# Side-chain requirements of an antibody Fv against an Alteromonadales toxin

An asparagine at the start of a helix marks the centre of this site on a toxin from Alteromonadales, and both chains of the starting antibody Fv hydrogen-bond to it. A strand lies on one side of it and a partly hydrophobic helical face on the other. No design was made or assayed, and all structures and outcomes are computed.

Target sequence: MSEYTLSNRAVDDLTRIYQYTVADFGIEQADAYLNGMQECFNLLASKPKIANNVTDIRAGYLRYLYRKHSIFFKVRTKDIFIVRVLHQQMKYELHLTS

Starting Fv: VH: EVQLVESGGGLIQPGGSLRLSCAASGLTHRFRYHSWVRQAPGKGLEWVSVILIFGFTMYADSVKGRFTISRDNSKNTLYLQMNSLRAEDTAVYYCARSDGGSESWGQGTLVTVSS VL: DIQMTQSPSSLSASVGDRVTITCQASQDIENEVNWYQQKPGKAPKLLIYDASSLYTGVPSRFSGSGSGTDFTFTISSLQPEDIATYYCQQSYIVMLTFGQGTRLEIK

Predicted complex (target, then binder):
């Protein structure tokens, strides 16, 4: 069974993305963007190897670009763990400290 | 101020279905979580399900495939559809809402699953 | 999933006593722990969030500490109105699991 789990920091990231997208592009666009993101989470849970390894920054982290945002996650025994969802232009090494 | 009121609890036989409602009053359009938490008589708190502002849902393993969380934003109401009920689902069901600076809980509604 | 193991399961203390309850997470959850108070027949109330931050309106005799996997909740001077069951909860992942609870009684 391929599943994903969200960290609370990732929930905050997605909430800010949703709110920003509603403000700039309206509810329909925001819903479509987040629905696509969820489909992407499901894809990554089933095929994590399509993501890039960023171990040189943080051990065990993978990165996948979905449109304007990078999805950072770890593979666990029974699922993938979505750690952060950051804008692609952010210096993400500064935001991946644990 | 957000006030939460649960309803829809009652006595049901095993295998039956119930729909719980959680009506929110007051002005709020910001939240991180809108969730269901249950407590069996004499037992601790158990997280059941959550819906996020952007529509994502998550469930405890014990209820996956049987329970469905949903909401009607026009009525500011959260729902929990409970199917294939079992004796171990007997509990007081609370709804809870967390926003950026506060947390609100309802007073709970009792669901009893018994033949 | 993240399991939260809380201890003790119950305790009795006198008014004025210092009370300590501990909670251990099954994995590193940074400081993402909440503490709740629940009185009989009532919904839980949030007391502490992010391991050590007091929720609005909560008396200063309540405190929390810890990080990683080991967390502590303290009542510095027990008051009669503090009779309740106390729960820790992890908030590191969206599946917001609770500890088993600690029932606190006055001697």
């Amino acid at each position: 069974m391929s599943e994903y789990t969200l960290s609370n920091r990732a929930v905050d990231d997605l909430t800010r993305i949703y709110q920003y997208t509603v403000a700039d592009f309206g509810i329909e666009q925001a819903d479509a963007y987040l629905n696509g993101m969820q489909e992407c989470f499901n894809l990554l849970a089933s095929k994590p190897k399509i993501a890039n390894n960023v171990t040189d920054i943080r051990a065990g982290y993978l990165r996948y670009l979905y449109r304007k945002h990078s999805i950072f996650f770890k593979v666990r025994t029974k699922d993938i763990f979505i750690v952060r969802v950051l804008h692609q232009q952010m210096k993400y090494e500064l935001h991946l400290t644990s | 101020e957000v006030q939460l009121v649960e309803s829809g609890g009652g006595l049901i036989q095993p295998g039956g279905s119930l729909r719980l409602s959680c009506a929110a009053s007051g002005l709020t359009h910001r939240f991180r979580y809108h969730s269901w938490v249950r407590q069996a008589p004499g037992k601790g708190l158990e997280w059941v399900s959550v819906i996020l502002i952007f529509g994502f849902t998550m469930y405890a393993d014990s209820v996956k495939g049987r329970f469905t969380i949903s909401r009607d934003n026009s009525k500011n109401t959260l729902y929990l559809q409970m199917n294939s009920l079992r004796a171990e689902d007997t509990a007081v069901y609370y709804c809870a809402r967390s926003d950026g600076g506060s947390e609100s809980w309802g007073q709970g509604t009792l669901v009893t699953v018994s033949s | 999933d993240i399991q939260m193991t809380q201890s003790p399961s119950s305790l009795s203390a006198s008014v004025g006593d210092r009370v300590t309850i501990t909670c251990q997470a099954s994995q590193d959850i940074e400081n993402e722990v909440n503490w709740y108070q629940q009185k009989p027949g009532k919904a839980p109330k949030l007391l502490i969030y992010d391991a050590s931050s007091l929720y609005t309106g909560v008396p200063s005799r309540f405190s929390g500490s810890g990080s990683g996997t080991d967390f502590t909740f303290t009542i510095s001077s027990l008051q009669p109105e503090d009779i309740a069951t106390y729960y820790c909860q992890q908030s590191y992942i969206v599946m917001l699991t609770f500890g088993q609870g600690t029932r606190l009684e006055i001697k």

Binder residues are marked HC (heavy chain) or LC (light chain), and unmarked residues belong to the target. Numbering is sequential along each chain. Each variant is compared with its parent, the best design so far.

(1) The first variant has aspartate in place of HC Leu52, which rests against Val11, and threonine in place of LC Tyr92, which contacts Phe81 and pairs backbones with Asn8. The pair is flagged for a possible large loss of affinity. No reliable pose emerges, but a charge beside valine and the loss of an aromatic partner for Phe81 are both plausible costs.

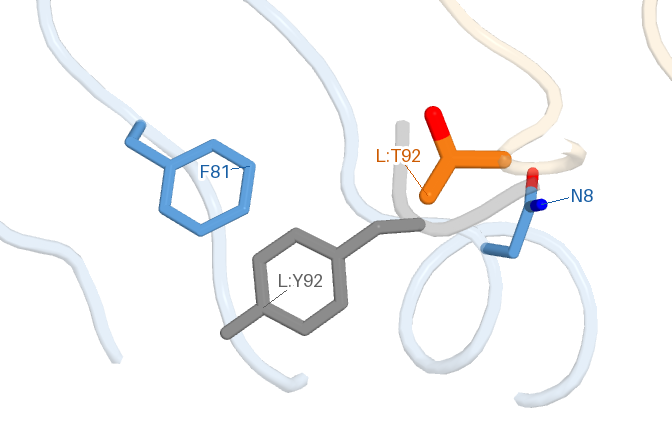
Threonine in place of LC Tyr92, overlaid on the parent's pose near Asn8 and Phe81, with the old side chain gray, the new one orange and target residues blue. Only one of the repeated predictions is pictured each time, with dashes for its possible hydrogen bonds; a bond that most other predictions lack is treated as absent in the text.

(2) This variant puts tyrosine in place of HC Met58, which touches Leu6, and glycine in place of LC Ser91, whose backbone bonds to Asn8. Introduced together, they give a much improved predicted affinity, and the variant becomes the parent. The tyrosine keeps Leu6 and adds packing and a hydrogen bond with Tyr4. The glycine retains its bond, and the LC Val94 backbone also reaches Asn8. Fuller coverage of the strand probably helps, although either mutation may contribute.

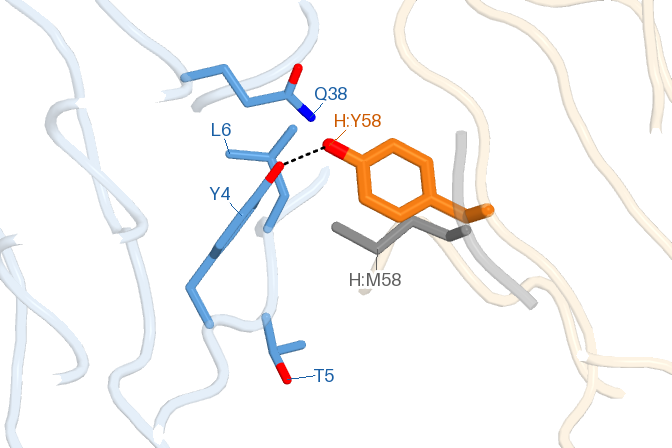
Tyrosine in place of HC Met58, with Tyr4, Thr5, Leu6 and Gln38.

(3) Arginine stands in place of HC Tyr33, now without a stable contact, and tryptophan in place of HC Ile53, which lies against Thr15 and Tyr18. The variant's predicted affinity decreases. The arginine bonds to Asn8, while the tryptophan bonds to Thr15 and extends to Leu34. However, HC Arg32 loses its salt bridge with Asp12 and its bond to Asn8, which may outweigh these additions.

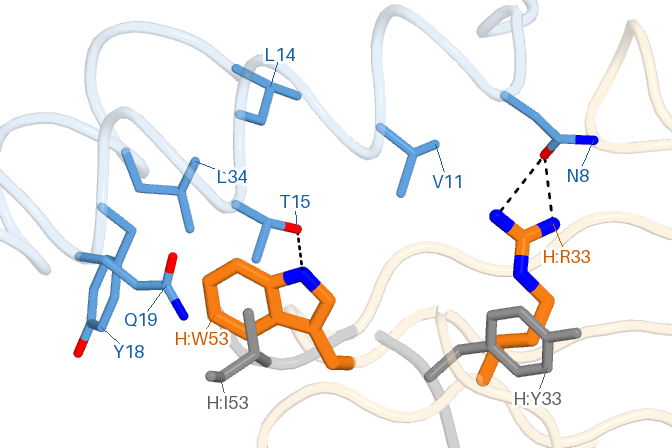
Tryptophan in place of HC Ile53 and arginine in place of HC Tyr33, with Asn8, Thr15, Tyr18 and Leu34.

(4) Arginine in place of HC Tyr33 is next paired with aspartate in place of LC Ile93, which contacts Thr5 and Phe81. Affinity is estimated to be lower than the parent's. The arginine again bonds to Asn8, but the aspartate gives up Phe81, and HC Tyr58 loses Tyr4. A carboxylate is probably a poor neighbour for the phenyl ring.

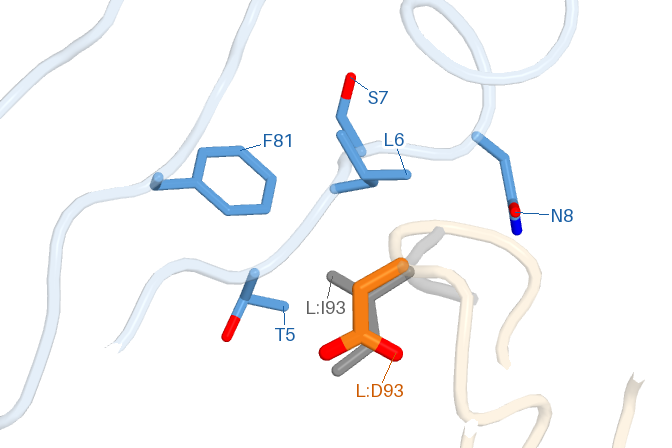
Aspartate in place of LC Ile93, with Thr5, Asn8 and Phe81.

(5) Lysine appears in place of HC Arg32, which links Asp12 and the Asn8 backbone, and isoleucine in place of HC Phe56, which lies against Leu34 and Gln38. The prediction flags a possible loss of affinity. Lysine keeps the salt bridge but not the backbone bond, and isoleucine reaches only Gln38. Both replacements seem to lack the span of the original side chains.

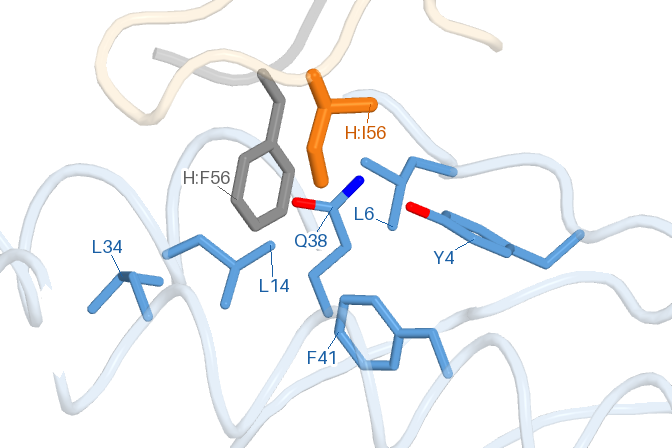
Isoleucine in place of HC Phe56, with Leu34, Gln38 and Phe41.

(6) Histidine in place of HC Phe56, beside Leu34 and Gln38, accompanies glutamine in place of LC Val94, which touches Val11 and bonds through its backbone to Leu6 and Asn8. Together they give a severely compromised predicted affinity. The complex cannot be modelled with confidence, though both mutations bring polar groups to largely nonpolar surroundings.

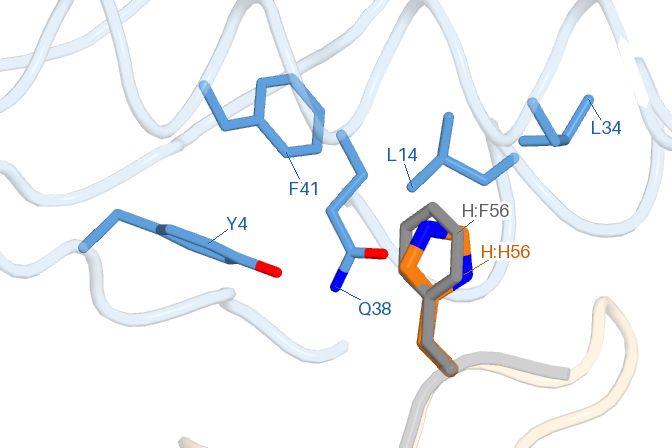
Histidine in place of HC Phe56, overlaid on the parent's pose near Leu34 and Gln38.

(7) This variant has tyrosine in place of HC Arg32, the partner of Asp12 and Asn8, and arginine in place of HC Tyr58, which covers Tyr4 and Leu6. Its computed affinity decreases sharply. The tyrosine only grazes Asp12 and Thr15, while the arginine bonds to the Tyr4 backbone without packing on the strand. Losing both the salt bridge and the ring's packing is the likely cause.

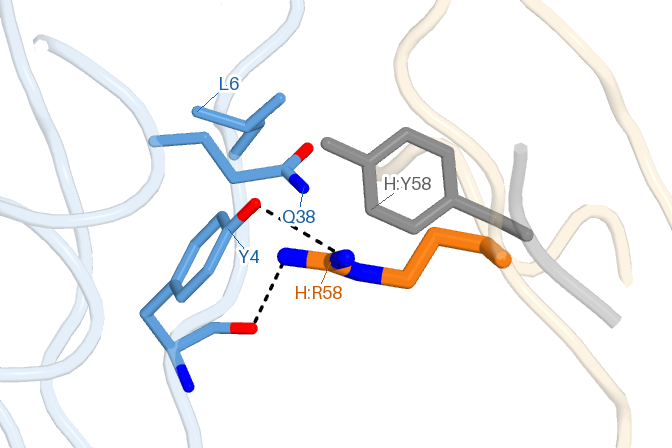
Arginine in place of HC Tyr58, with Tyr4, Leu6 and Gln38.

(8) Leucine in place of HC Phe56 and glutamate in place of HC Tyr58 alter the contacts with Leu34 and Gln38 and with Tyr4 and Leu6, respectively. Affinity is estimated to be far below the parent's. The leucine makes only glancing contact, the glutamate holds none, and LC Val94 loses its backbone pairing with Leu6. This surface appears to need broad, uncharged side chains.

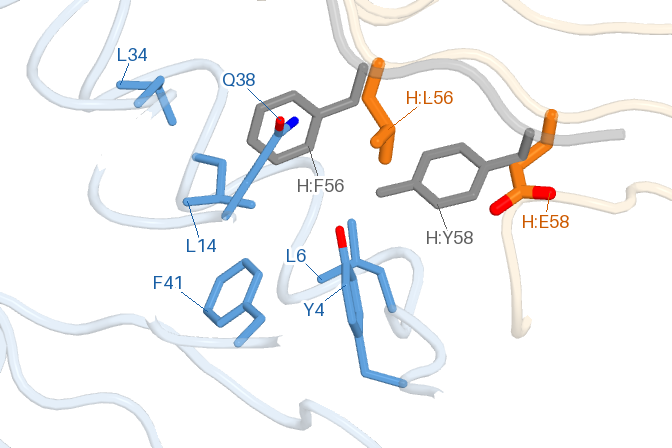
Leucine in place of HC Phe56 and glutamate in place of HC Tyr58, with Tyr4, Leu6, Leu34 and Gln38.

(9) Valine is placed at HC Tyr58, which covers Tyr4 and Leu6, with tryptophan in place of LC Val94, which adjoins Leu6, Asn8 and Val11. A possible large loss of affinity is flagged. With no dependable pose, one can only infer that valine is too short for Tyr4, or tryptophan too bulky where the backbones meet.

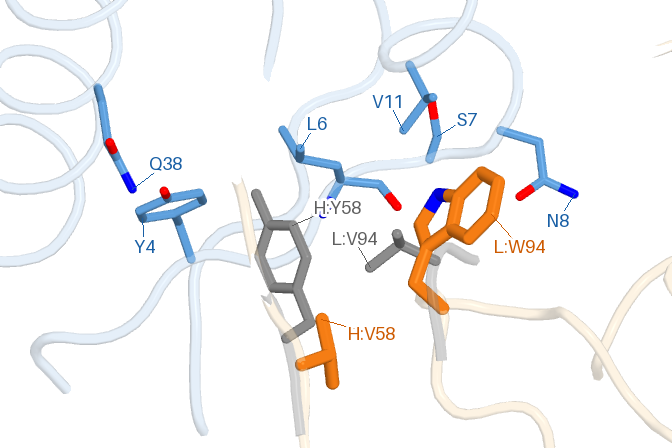
Tryptophan in place of LC Val94 and valine in place of HC Tyr58, with Tyr4, Leu6, Asn8 and Val11.

(10) Serine stands in place of HC Leu52, the neighbour of Val11, and tyrosine in place of LC Ile93, which meets Thr5 and Phe81. Introduced into the binder, they leave predicted affinity greatly compromised. The binding geometry is uncertain, but serine may uncover Val11 and tyrosine may crowd the strands.

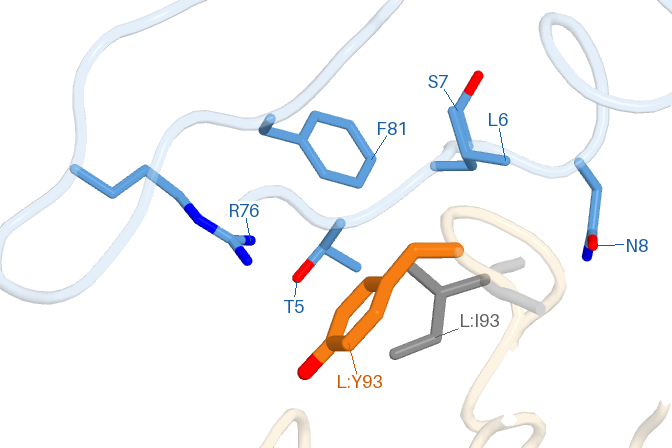
Tyrosine in place of LC Ile93, with Thr5, Arg76 and Phe81.

(11) Glycine in place of HC Phe54, which nestles among Leu14, Thr15, Tyr18 and Leu34, joins arginine in place of HC Tyr58, over Tyr4 and Leu6. Modelled affinity falls steeply. The glycine scarcely reaches the helices, and the arginine holds Tyr4 but not Leu6. An emptied hydrophobic patch is a likely cost, though it cannot be separated from that of the arginine.

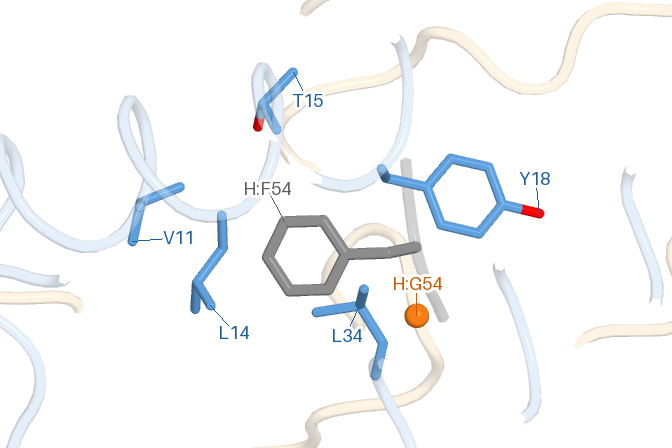
Glycine in place of HC Phe54, with Leu14, Thr15, Tyr18 and Leu34.

(12) Arginine now enters the same patch in place of HC Phe54, with lysine in place of HC Arg32, which engages Asp12 and Asn8. Affinity is estimated to be much lower than the parent's. The lysine keeps Asp12, and the arginine forms a salt bridge with Asp31 but abandons Leu14 and Thr15. The added charge pair apparently does not compensate for lost packing.

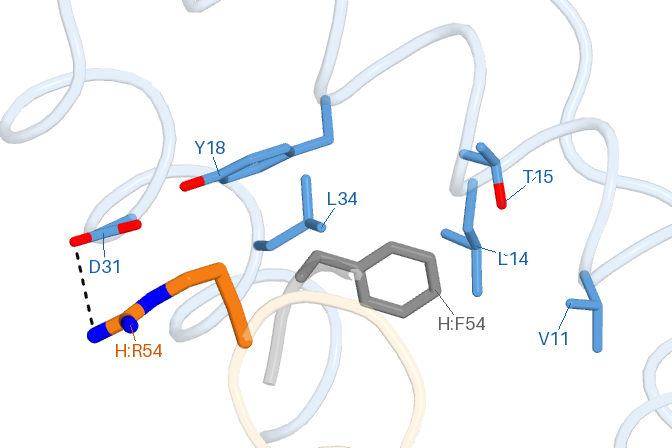
Arginine in place of HC Phe54, with Leu14, Tyr18, Asp31 and Leu34.

(13) This variant combines arginine in place of HC Tyr33, which has no stable partner, with leucine in place of HC Ile53, which touches Thr15 and Tyr18. It is flagged for a possible gain in affinity and becomes the parent. The arginine bonds to Asn8, the leucine meets Tyr18 and Gln19, and LC Glu32 gains a salt bridge with Arg9. Only leucine rather than tryptophan distinguishes it from variant 3, and the advantage may be that HC Arg32 keeps Asp12.

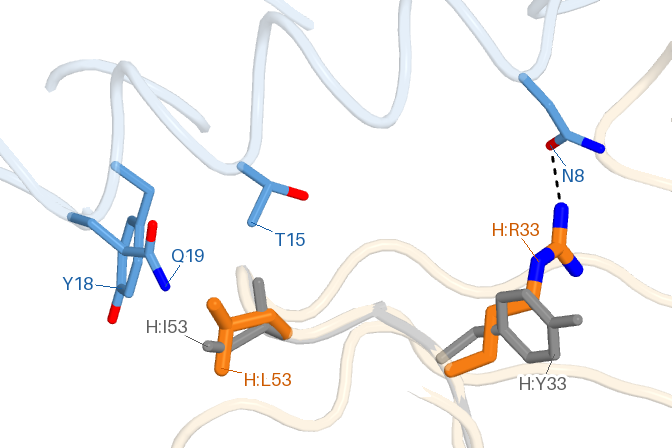
Leucine in place of HC Ile53 and arginine in place of HC Tyr33, with Asn8, Thr15, Tyr18 and Gln19.

(14) Isoleucine appears in place of LC Gly91 and arginine in place of LC Ile93. Both original residues bond to Asn8 through their backbones, and the latter also contacts Thr5 and Phe81. The mutations give a heavily compromised predicted affinity. No trustworthy pose is available, so crowding near Asn8 and repulsion from nearby Arg76 remain conjectures.

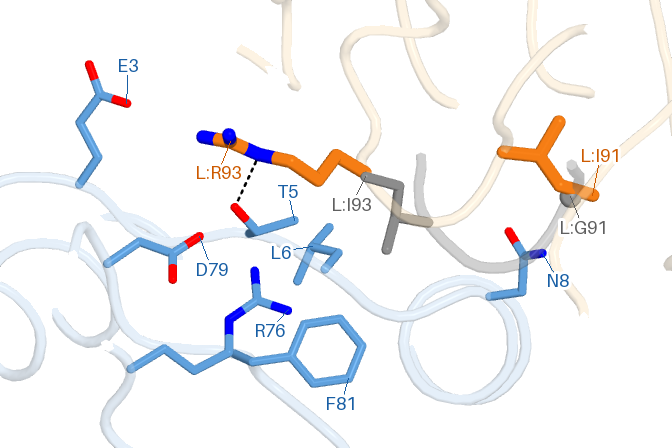
Arginine in place of LC Ile93 and isoleucine in place of LC Gly91, with Thr5, Asn8, Arg76 and Phe81.

(15) Proline in place of HC Leu52, against Val11, is paired with aspartate in place of LC Gly91, bonded to Asn8. Expected affinity decreases greatly. The pose is again unresolved, but proline may distort its loop, and aspartate may not fit where glycine and serine do.

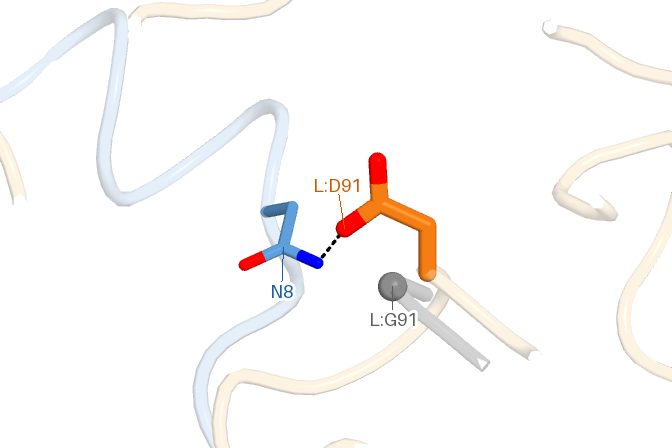
Aspartate in place of LC Gly91, with Asn8.

(16) Threonine stands in place of LC Val94, which lies against Leu6 and Val11, and arginine in place of LC Leu96, which only brushes Asn8. Affinity is estimated to be far lower than the parent's. Threonine preserves the backbone pairing with Leu6 but loses the packing. The arginine and LC Glu32 bond to Asn8, while HC Arg33 and LC Gly91 release it. The variant seems to sacrifice nonpolar contact merely to exchange hydrogen bonds.

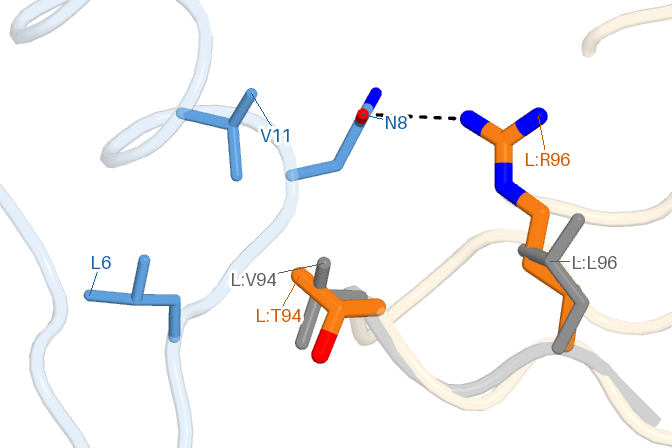
Threonine in place of LC Val94 and arginine in place of LC Leu96, with Leu6, Asn8 and Val11.

(17) Tryptophan in place of HC Leu53, which contacts Tyr18 and Gln19, accompanies tyrosine in place of LC Leu96, at the fringe of Asn8. A possible gain in affinity is flagged, and both mutations are kept. The tryptophan adds Thr15, while the tyrosine rests against Asn8 and hydrogen-bonds to it. HC Arg32 regains its bond to Asn8 as HC Arg33 loses its own. Because only LC Tyr96 separates this design from variant 3, the tyrosine probably drives the gain.

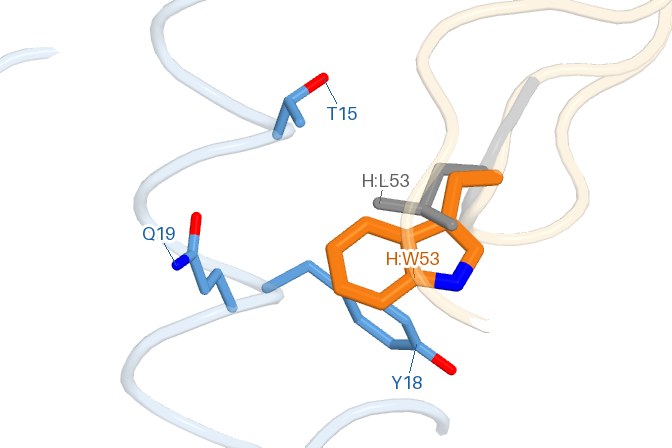
Tryptophan in place of HC Leu53, with Thr15, Tyr18 and Gln19.

Variant 17 is the best design overall, with a confidently modelled interface and a predicted affinity far above that of the starting Fv. It carries HC Arg33, HC Trp53, HC Tyr58, LC Gly91 and LC Tyr96.

Final Fv: VH: EVQLVESGGGLIQPGGSLRLSCAASGLTHRFRRHSWVRQAPGKGLEWVSVILWFGFTYYADSVKGRFTISRDNSKNTLYLQMNSLRAEDTAVYYCARSDGGSESWGQGTLVTVSS VL: DIQMTQSPSSLSASVGDRVTITCQASQDIENEVNWYQQKPGKAPKLLIYDASSLYTGVPSRFSGSGSGTDFTFTISSLQPEDIATYYCQQGYIVMYTFGQGTRLEIK

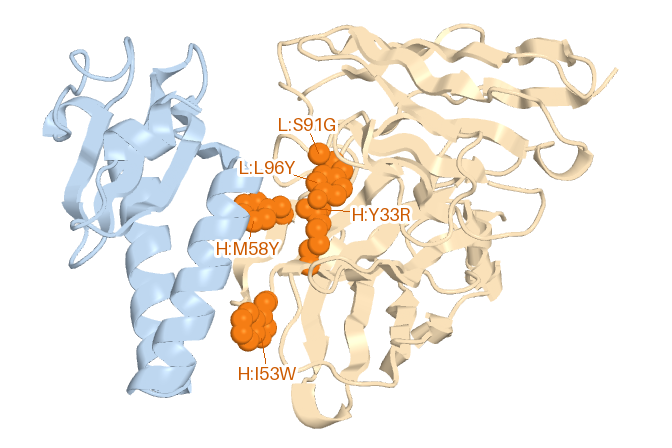
The final complex, with the target pale blue, the binder pale orange and side chains that differ from the start as orange spheres.

The predictions favor a binder that surrounds Asn8 with hydrogen bonds and covers the nonpolar surfaces on either side. In the light chain, this means a small residue at LC 91, an aromatic at LC 92 and isoleucine at LC 93 against Phe81, a compact hydrophobe at LC 94 where the backbone pairs with Leu6, and tyrosine at LC 96 against Asn8. In the heavy chain, they favor arginine at HC 32 for Asp12, leucine at HC 52 for Val11, phenylalanines at HC 54 and HC 56 on the helices, and tyrosine at HC 58 over Tyr4 and Leu6. HC 53 takes a hydrophobe whose suitable size appears to depend on context.

Since the mutations come in pairs, most of these preferences are inferences. On that basis, the predictions disfavor charged or small polar groups at the hydrophobic contacts, smaller replacements for the aromatic rings, added bulk at LC 91 or LC 94, and new polar bonds gained at the expense of existing packing.